Target, a bacterial DUF1971 domain-containing protein: MPLNLTAYQKTPVFTQETIPKVLLHRHTTKEGSWGKISIISGQLCYRILTDPPEEYWLTPDSPGIVEPQVPHQVESLDPVEFYVEFYHEAES

Starting antibody Fv: VH: QVQLVQSGAEVKKPGSSVKVSCKASGGTSSFFVIHWVRQAPGQGLEYLGYIQPKNGKTNYNEKFKGRVTITADKSTSTAYMELSSLRSEDTAVYYCAREDRLKPYSAFDYWGQGTMVTVSS VL: DVVMTQSPLSLPVTLGQPASISCRSSQSLLHILDGNALYWFQQRPGQSPRRLIYKASNRDSGVPDRFSGSGSGTDFTLKISRVEAEDVGVYYCMQDLHSPPTFGQGTKLEIK

In silico complex, binder last:
Amino acid sequence: MPLNLTAYQKTPVFTQETIPKVLLHRHTTKEGSWGKISIISGQLCYRILTDPPEEYWLTPDSPGIVEPQVPHQVESLDPVEFYVEFYHEAES
Amino acid sequence: QVQLVQSGAEVKKPGSSVKVSCKASGGTSSFFVIHWVRQAPGQGLEYLGYIQPKNGKTNYNEKFKGRVTITADKSTSTAYMELSSLRSEDTAVYYCAREDRLKPYSAFDYWGQGTMVTVSS
Amino acid sequence: DVVMTQSPLSLPVTLGQPASISCRSSQSLLHILDGNALYWFQQRPGQSPRRLIYKASNRDSGVPDRFSGSGSGTDFTLKISRVEAEDVGVYYCMQDLHSPPTFGQGTKLEIK
């Protein structure tokens, strides 16, 4: 993540039962917006939708970084607790 | 083009089980989720659960947990819903519906034709 | 479970006139990332349900532009600007934000 990012939004904690549908489907962040996926417990598949897709298993020790406009999705197979923080690229 | 083709109508006795199939065709993706919904005659829609055929993950409406089992065969792109310990109130049309997680907001965007299950003595 | 309440449950409409169906949820459906997780379905007599609207206001491909959805949070509306004979059927709202997905009771639209 770039050093000049400013946090602007933090989601509630989601579980495998409460993950919003938008996150389970192909989506992107807005232009200039970064995401950080933080795992409290369990694990979450973070999938970057290249061809073939690239999969990263996120854990409490291994957060996910979402770059602007990169198509992605998440998937939960097992119990998980996580939240997402959104950041703007700073203007200087 | 996507089609969801379900197995034919069934007449069952109370206490037995029924297994309904739903085959997806026409550009099928391994990232599909197959949802199951039922509709008793003259009634509204009631959600049963889903399966992700790629990994076998299921989620059941708690109302039916213990009686419903959803499975899939990803090699044939077919999902199955089995309802056990049938009662007369389980008489309904059972639908499968698709969600394609490689598309935005695709939940329930295609429905099968429905399978009538009649439970009578 | 989130309760979805539709009004009216029966809606007789004169051909060519507008129709409006209300849907209220017992919990907010506003998703902080992408808006309202509210869907509208049409079920014509003897047919499977067909999705009309997703994300409260987005029409699916092939849905006539006389159908429109609006609303946010807990209160949502489906409007048909000019009812046609083919619009006869039952309309359901559904939420898919809170598990399990739940449907409204349905609104039966008839031509009077």
């Amino acid at each position: 993540m770039p050093l000049n990012l400013t946090a602007y939004q933090k989601t509630p904690v989601f579980t495998q039962e409460t993950i919003p549908k938008v996150l389970l489907h192909r989506h992107t962040t807005k232009e200039g917006s970064w995401g950080k996926i933080s795992i409290i417990s369990g694990q979450l598949c973070y999938r970057i939708l290249t061809d073939p897709p690239e999969e990263y298993w996120l854990t409490p020790d291994s957060p996910g970084i979402v770059e602007p406009q990169v198509p992605h999705q998440v998937e939960s197979l097992d119990p998980v607790e996580f939240y997402v923080e959104f950041y703007h690229e700073a203007e200087s | 083009q996507v089609q969801l083709v379900q197995s034919g109508a069934e007449v069952k006795k109370p206490g037995s089980s029924v297994k309904v199939s739903c085959k997806a065709s026409g550009g099928t993706s391994s990232f599909f989720v197959i949802h199951w919904v039922r509709q008793a005659p003259g009634q509204g829609l009631e959600y049963l659960g889903y399966i992700q055929p790629k990994n076998g993950k299921t989620n059941y409406n708690e109302k039916f947990k213990g009686r419903v089992t959803i499975t899939a065969d990803k090699s044939t792109s077919t999902a199955y819903m089995e309802l056990s310990s049938l009662r007369s109130e389980d008489t309904a049309v059972y639908y499968c519906a698709r969600e394609d997680r490689l598309k935005p907001y695709s939940a329930f965007d295609y429905w099968g034709q429905g399978t009538m299950v009649t439970v009578s003595s | 479970d989130v309760v979805m309440t539709q009004s009216p449950l029966s809606l007789p409409v004169t051909l060519g006139q507008p129709a409006s169906i209300s849907c209220r949820s017992s919990q907010s459906l506003l998703h902080i990332l992408d808006g309202n997780a509210l869907y509208w379905f049409q079920q014509r007599p003897g047919q499977s349900p067909r999705r009309l609207i997703y994300k409260a206001s987005n029409r699916d491909s092939g849905v006539p532009d006389r159908f429109s959805g609006s609303g946010s949070g807990t209160d949502f509306t489906l409007k048909i600007s000019r009812v046609e004979a083919e619009d006869v059927g039952v309309y359901y709202c559904m939420q898919d934000l809170h598990s399990p997905p739940t449907f409204g009771q349905g609104t039966k639209l008839e031509i009077k």

The site ran from a short helix at Lys21 and Val22, past His25, to a patch around Arg47, Glu55 and Glu75. The light chain faced the helix, while the heavy chain covered His25 and the patch. Binder residues carry H: (heavy) or L: (light), target residues have no prefix, and numbering is sequential along each chain. Every structure and binding outcome here came from computation, and nothing was measured.

Glycine in place of L:Asp96 ranked far lower than the start. This CDR-L3 aspartate had formed a salt bridge with Lys21, and without it the complex could not be modelled reliably. Losing the charge pair was the likely cause, though glycine may also have loosened the loop.

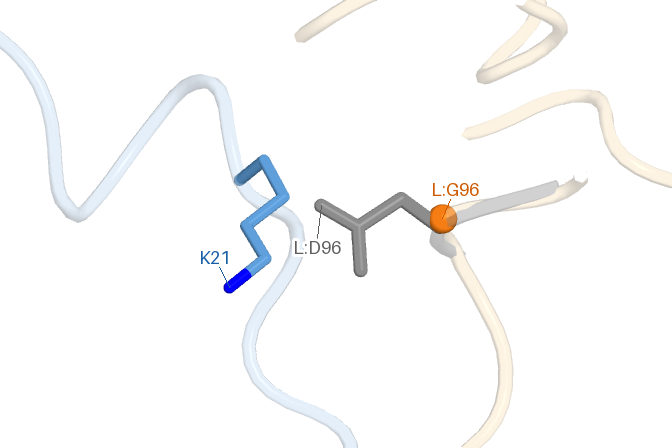
Glycine in place of L:Asp96 near Lys21, overlaid on the earlier pose, with the old side chain gray, the new orange and target residues blue. Only one of the repeated predictions is pictured each time, with dashes for its possible hydrogen bonds; the text follows the consensus of the predictions, so the two can differ.

Tyrosine in place of H:Phe31 left the ranking about level and was not kept. Either ring rested against Arg47 from CDR-H1, so the added hydroxyl appeared to offer little.

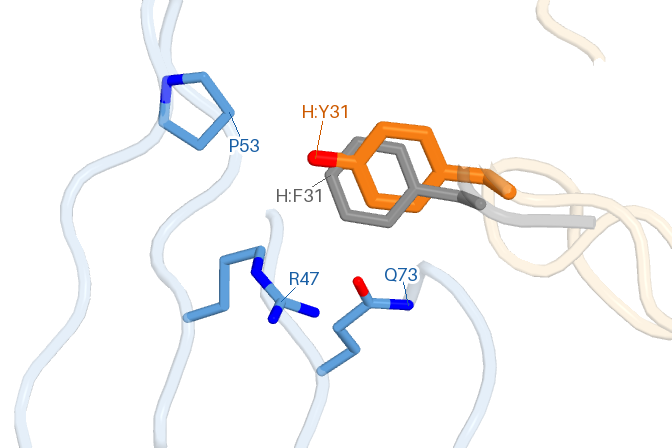
Tyrosine in place of H:Phe31, with Arg47, Pro53 and Gln73.

Aspartate in place of H:Ala107 was a large predicted gain and gave the new working design. The CDR-H3 alanine had only grazed His25, whereas aspartate lay against Lys21 and formed a salt bridge. A further carboxylate around that positive charge probably explained the gain. Nearby, H:Leu102 picked up Leu49, and H:Tyr105 made a backbone hydrogen bond to His25.

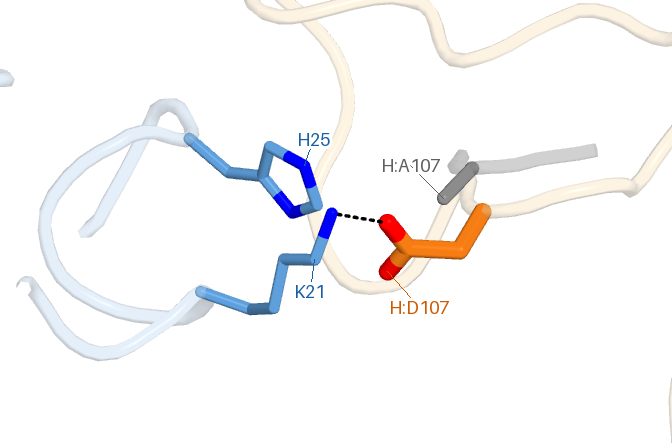
Aspartate in place of H:Ala107, with Lys21 and His25.

Glycine in place of H:Asp100 made a far poorer predicted binder, with no dependable placement on the target. The aspartate had made only marginal contact with His25, so direct contacts did not explain the drop. It may have supported the shape of CDR-H3.

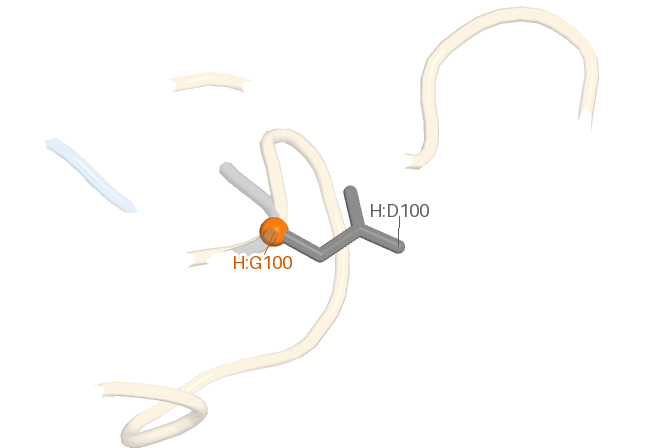
Glycine in place of H:Asp100, overlaid on the earlier pose.

Asparagine in place of H:Tyr105, together with tyrosine in place of L:Ala37, ranked higher, and both entered the working design. In CDR-L1, where alanine had made no lasting contact, tyrosine leaned on Lys21 and hydrogen-bonded to its backbone. The asparagine only brushed His25, giving up the backbone hydrogen bond there.

Elsewhere, L:His31 gained a hydrogen bond to the Thr18 backbone, L:Asp34 met Val22, and H:Lys54 regained a salt bridge with Glu55. H:Glu99 lost a salt bridge with Lys21, L:His31 left Phe14, and L:Leu33 left Pro20. The new tyrosine was a plausible contributor, but neither replacement was tested alone.

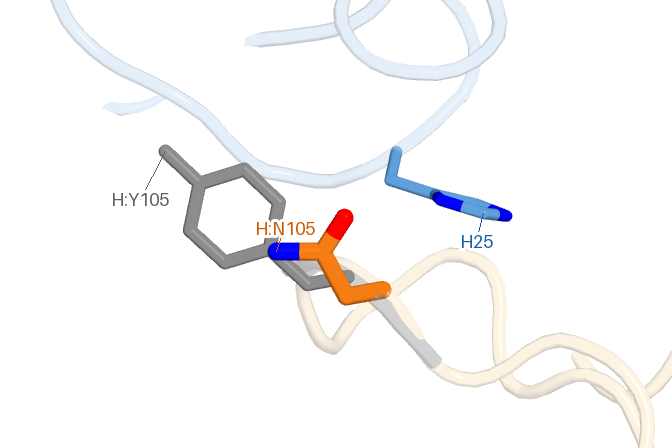
Asparagine in place of H:Tyr105, with His25.

Tyrosine in place of H:Asn55 made no clear difference by the score, and the asparagine stayed. This CDR-H2 position traded a hydrogen bond to Glu75 for one to Arg47, with the ring lying on Glu75 and Leu77. H:Gln52 and H:Arg101 took up polar contacts with Glu75, while H:Arg101 lost its backbone bond to Gln73. The exchanges seemed to cancel.

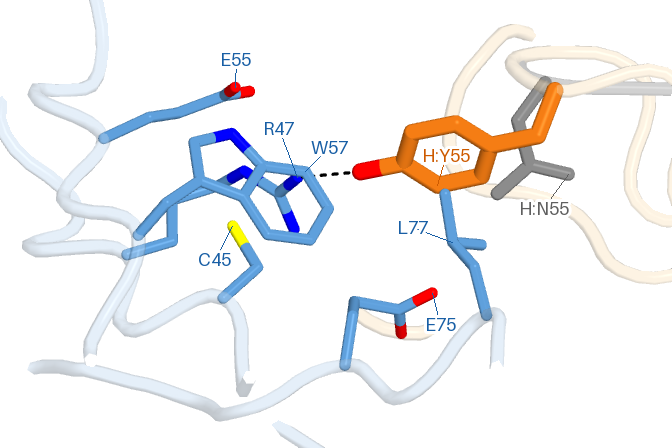
Tyrosine in place of H:Asn55, with Arg47, Glu75, Leu77 and their neighbours.

A candidate with serine in place of H:Asp107 and isoleucine in place of L:Leu33 was far inferior by the score. Serine hardly reached Lys21 or His25, and the salt bridge was gone. In CDR-L1, isoleucine kept Phe14 but exchanged Thr11 and Pro12 for Pro20. The earlier gain from H:Asp107 pointed to the missing charge, although a cost from isoleucine could not be excluded.

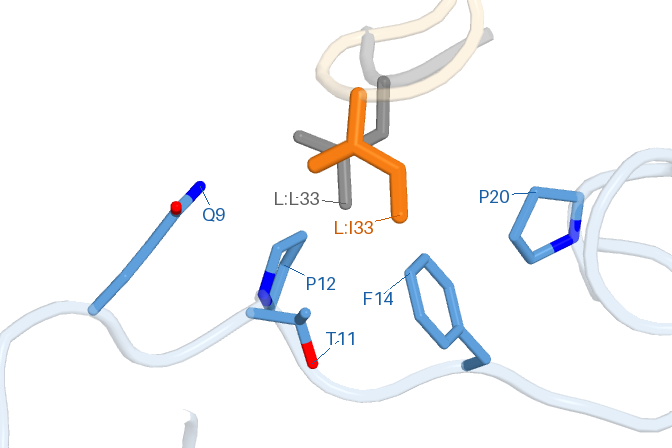
Isoleucine in place of L:Leu33, with Gln9, Thr11, Pro12, Phe14 and Pro20.

Isoleucine in place of L:His31 plus tryptophan in place of L:Asp96 brought a large predicted loss, and no trustworthy complex emerged. Histidine had bonded to the Thr18 backbone and rested on Pro20, while aspartate had paired with Lys21. The hydrophobic replacements were ill suited to those polar roles, but their separate costs were unknown.

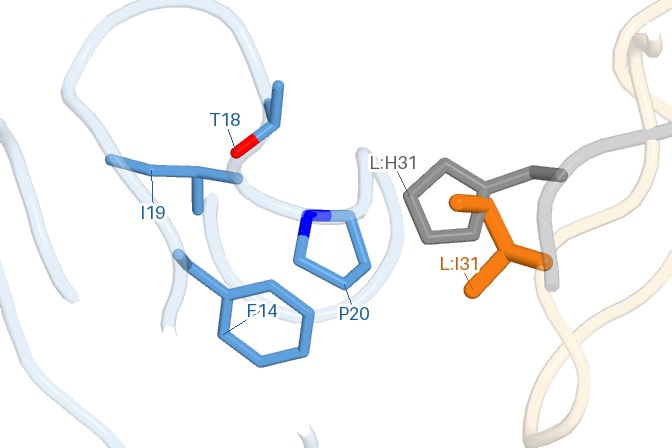
Isoleucine in place of L:His31, with Phe14, Thr18, Ile19 and Pro20.

Asparagine in place of L:Asp34 was expected to hurt badly. The CDR-L1 aspartate had sat against Pro20 and Val22 and hydrogen-bonded to the backbones of Lys21 and Val22, whereas the candidate's binding mode was uncertain. Exposed backbone NH groups at the start of a helix favor a negative charge, which may be why a neutral amide of similar size fell short.

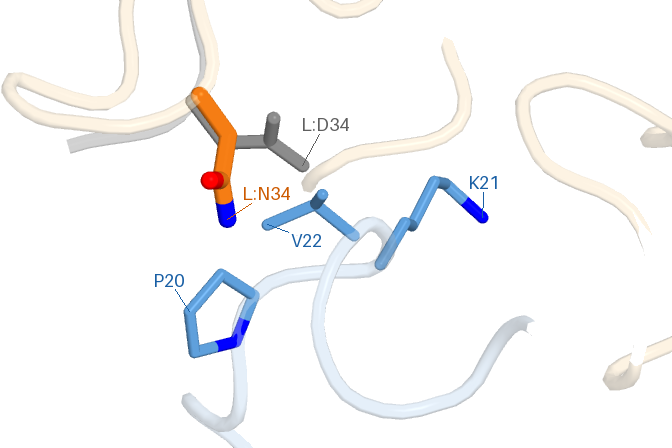
Asparagine in place of L:Asp34, overlaid on the earlier pose beside Pro20, Lys21 and Val22.

With histidine in place of H:Lys57 and tyrosine in place of H:Arg101, the design ranked far lower and could not be placed with confidence. The CDR-H2 lysine had bonded to the Ser76 backbone and touched Leu77. The CDR-H3 arginine had lain along Leu24 and His25, its backbone bonding to Arg26 and Gln73. Rings may have fitted poorly where long, flexible chains had been, though either replacement could have been responsible.

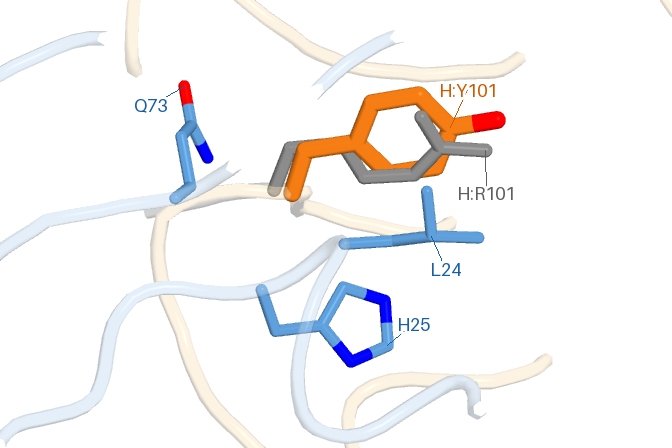
Tyrosine in place of H:Arg101, overlaid on the earlier pose beside Leu24, His25 and Gln73.

Glutamate in place of H:Lys54, combined with methionine in place of L:His31, gave a poorer predicted binder. Reversing the CDR-H2 charge removed a possible repulsion from Arg47 but also the salt bridge with Glu55, and glutamate found no stable partner. Methionine kept Pro20 without the Thr18 hydrogen bond, and contact with Phe14 passed from L:Leu33 to L:Ile32. Either lost polar interaction could have mattered.

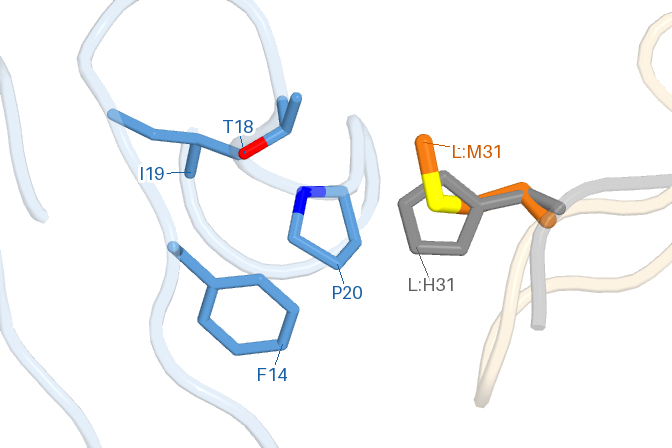
Methionine in place of L:His31, with Phe14, Thr18, Ile19 and Pro20.

Leucine in place of H:Arg101 was a large predicted loss, leaving no reliable model of the complex. Although the arginine's hydrogen bonds to Arg26 and Gln73 used its backbone, the fit of its side chain along Leu24 and His25 may have held that backbone in position. This reading also fitted the candidate carrying tyrosine there.

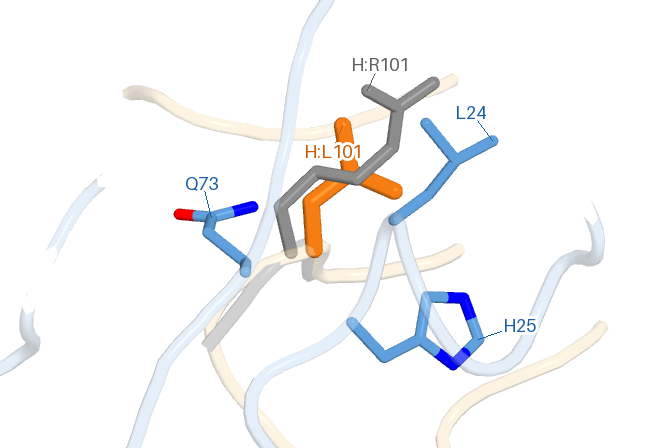
Leucine in place of H:Arg101, with Leu24, His25 and Gln73.

Tyrosine in place of H:Leu102 ranked lower. It kept the CDR-H3 contact with Leu49 and added packing and a hydrogen bond with Arg26, while H:Phe31 reached Pro53. However, H:Lys54 was no longer near Arg47 or paired with Glu55. That lost salt bridge may have outweighed the new contacts.

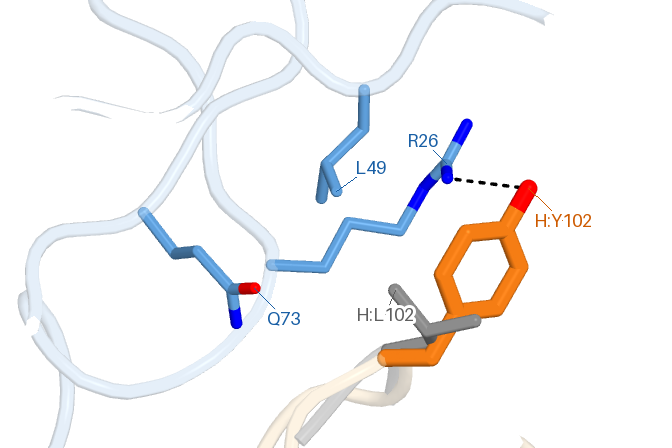
Tyrosine in place of H:Leu102, with Arg26, Leu49 and Gln73.

Glutamine in place of H:Glu99 was far inferior by the score. The CDR-H3 glutamate had touched and hydrogen-bonded to His25, and the candidate had no convincing docked arrangement. Since glutamine is similar in size, the position seemed to need the carboxylate itself.

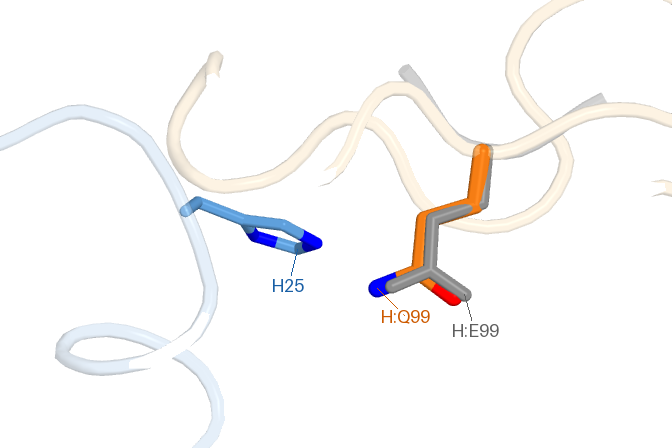
Glutamine in place of H:Glu99, overlaid on the earlier pose beside His25.

Arginine in place of L:Lys55 was expected to hurt greatly. The CDR-L2 lysine had only skimmed Val22, and arginine did no more with Lys21, so the contacts left the result unexplained. A bulkier cation might have disturbed the acidic residues around Lys21.

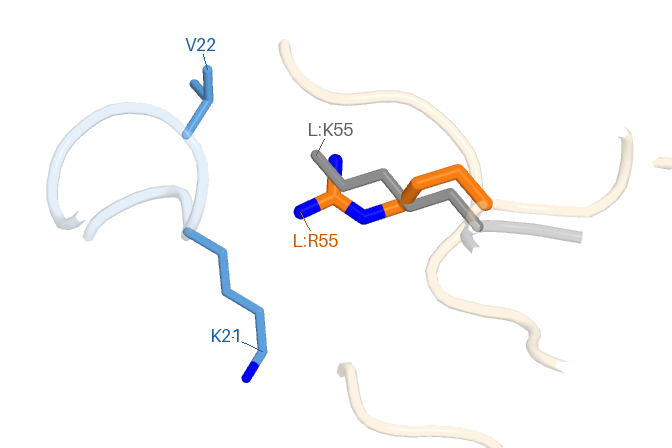
Arginine in place of L:Lys55, with Lys21 and Val22.

Tyrosine in place of L:Leu33 made a better predicted binder and was kept. Leucine had covered Thr11, Pro12 and Phe14, while tyrosine covered Thr11, Phe14 and Pro20. Its broad ring probably suited the aromatic and proline surface. Isoleucine had also reached Phe14 and Pro20, but the accompanying removal of H:Asp107 prevented a fair comparison.

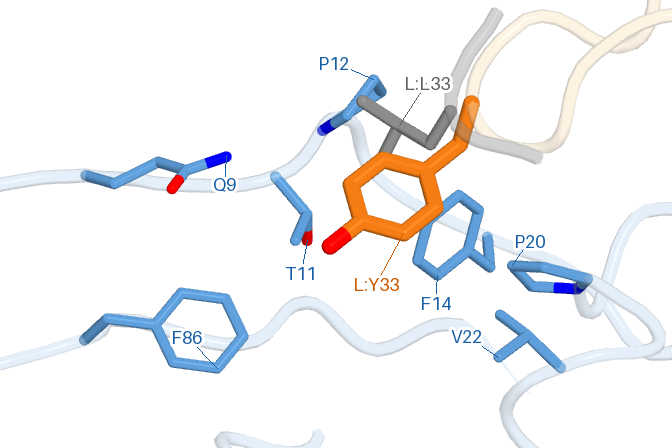
Tyrosine in place of L:Leu33, with Thr11, Phe14, Pro20 and surrounding target residues.

That candidate was the best overall and ranked far higher than the start. It carried H:Asn105, H:Asp107, L:Tyr33 and L:Tyr37, and in its confidently modelled interface H:Asn105 made the backbone hydrogen bond to His25.

Final design: VH: QVQLVQSGAEVKKPGSSVKVSCKASGGTSSFFVIHWVRQAPGQGLEYLGYIQPKNGKTNYNEKFKGRVTITADKSTSTAYMELSSLRSEDTAVYYCAREDRLKPNSDFDYWGQGTMVTVSS VL: DVVMTQSPLSLPVTLGQPASISCRSSQSLLHIYDGNYLYWFQQRPGQSPRRLIYKASNRDSGVPDRFSGSGSGTDFTLKISRVEAEDVGVYYCMQDLHSPPTFGQGTKLEIK

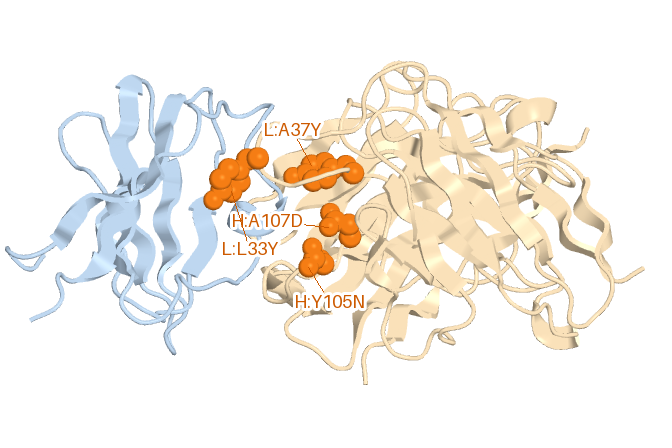
The whole final complex, with the target pale blue, the binder pale orange and side chains that differ from the start as orange spheres.

The predictions favored a binder that met the stretch from Lys21 to His25 with carboxylates: L:Asp96 and H:Asp107 for the Lys21 side chain, L:Asp34 for the helix backbone, and H:Glu99 for His25. They also favored arginine at H:101 along Leu24 and His25, and tyrosine at L:33 over Phe14 and Pro20. Tyrosine at L:37 was supported only together with asparagine at H:105, and the case for the polar contacts of L:His31, H:Lys54 and H:Lys57 rested mainly on paired replacements. H:31 and H:55 accepted tyrosine without predicted benefit.

The changes to avoid were neutralizing those acids, even with a similarly shaped amide, and putting leucine at H:101 or tyrosine at H:102. Glycine at H:100 and arginine at L:55 were also strongly disfavored, so a residue with little target contact was not necessarily free to change.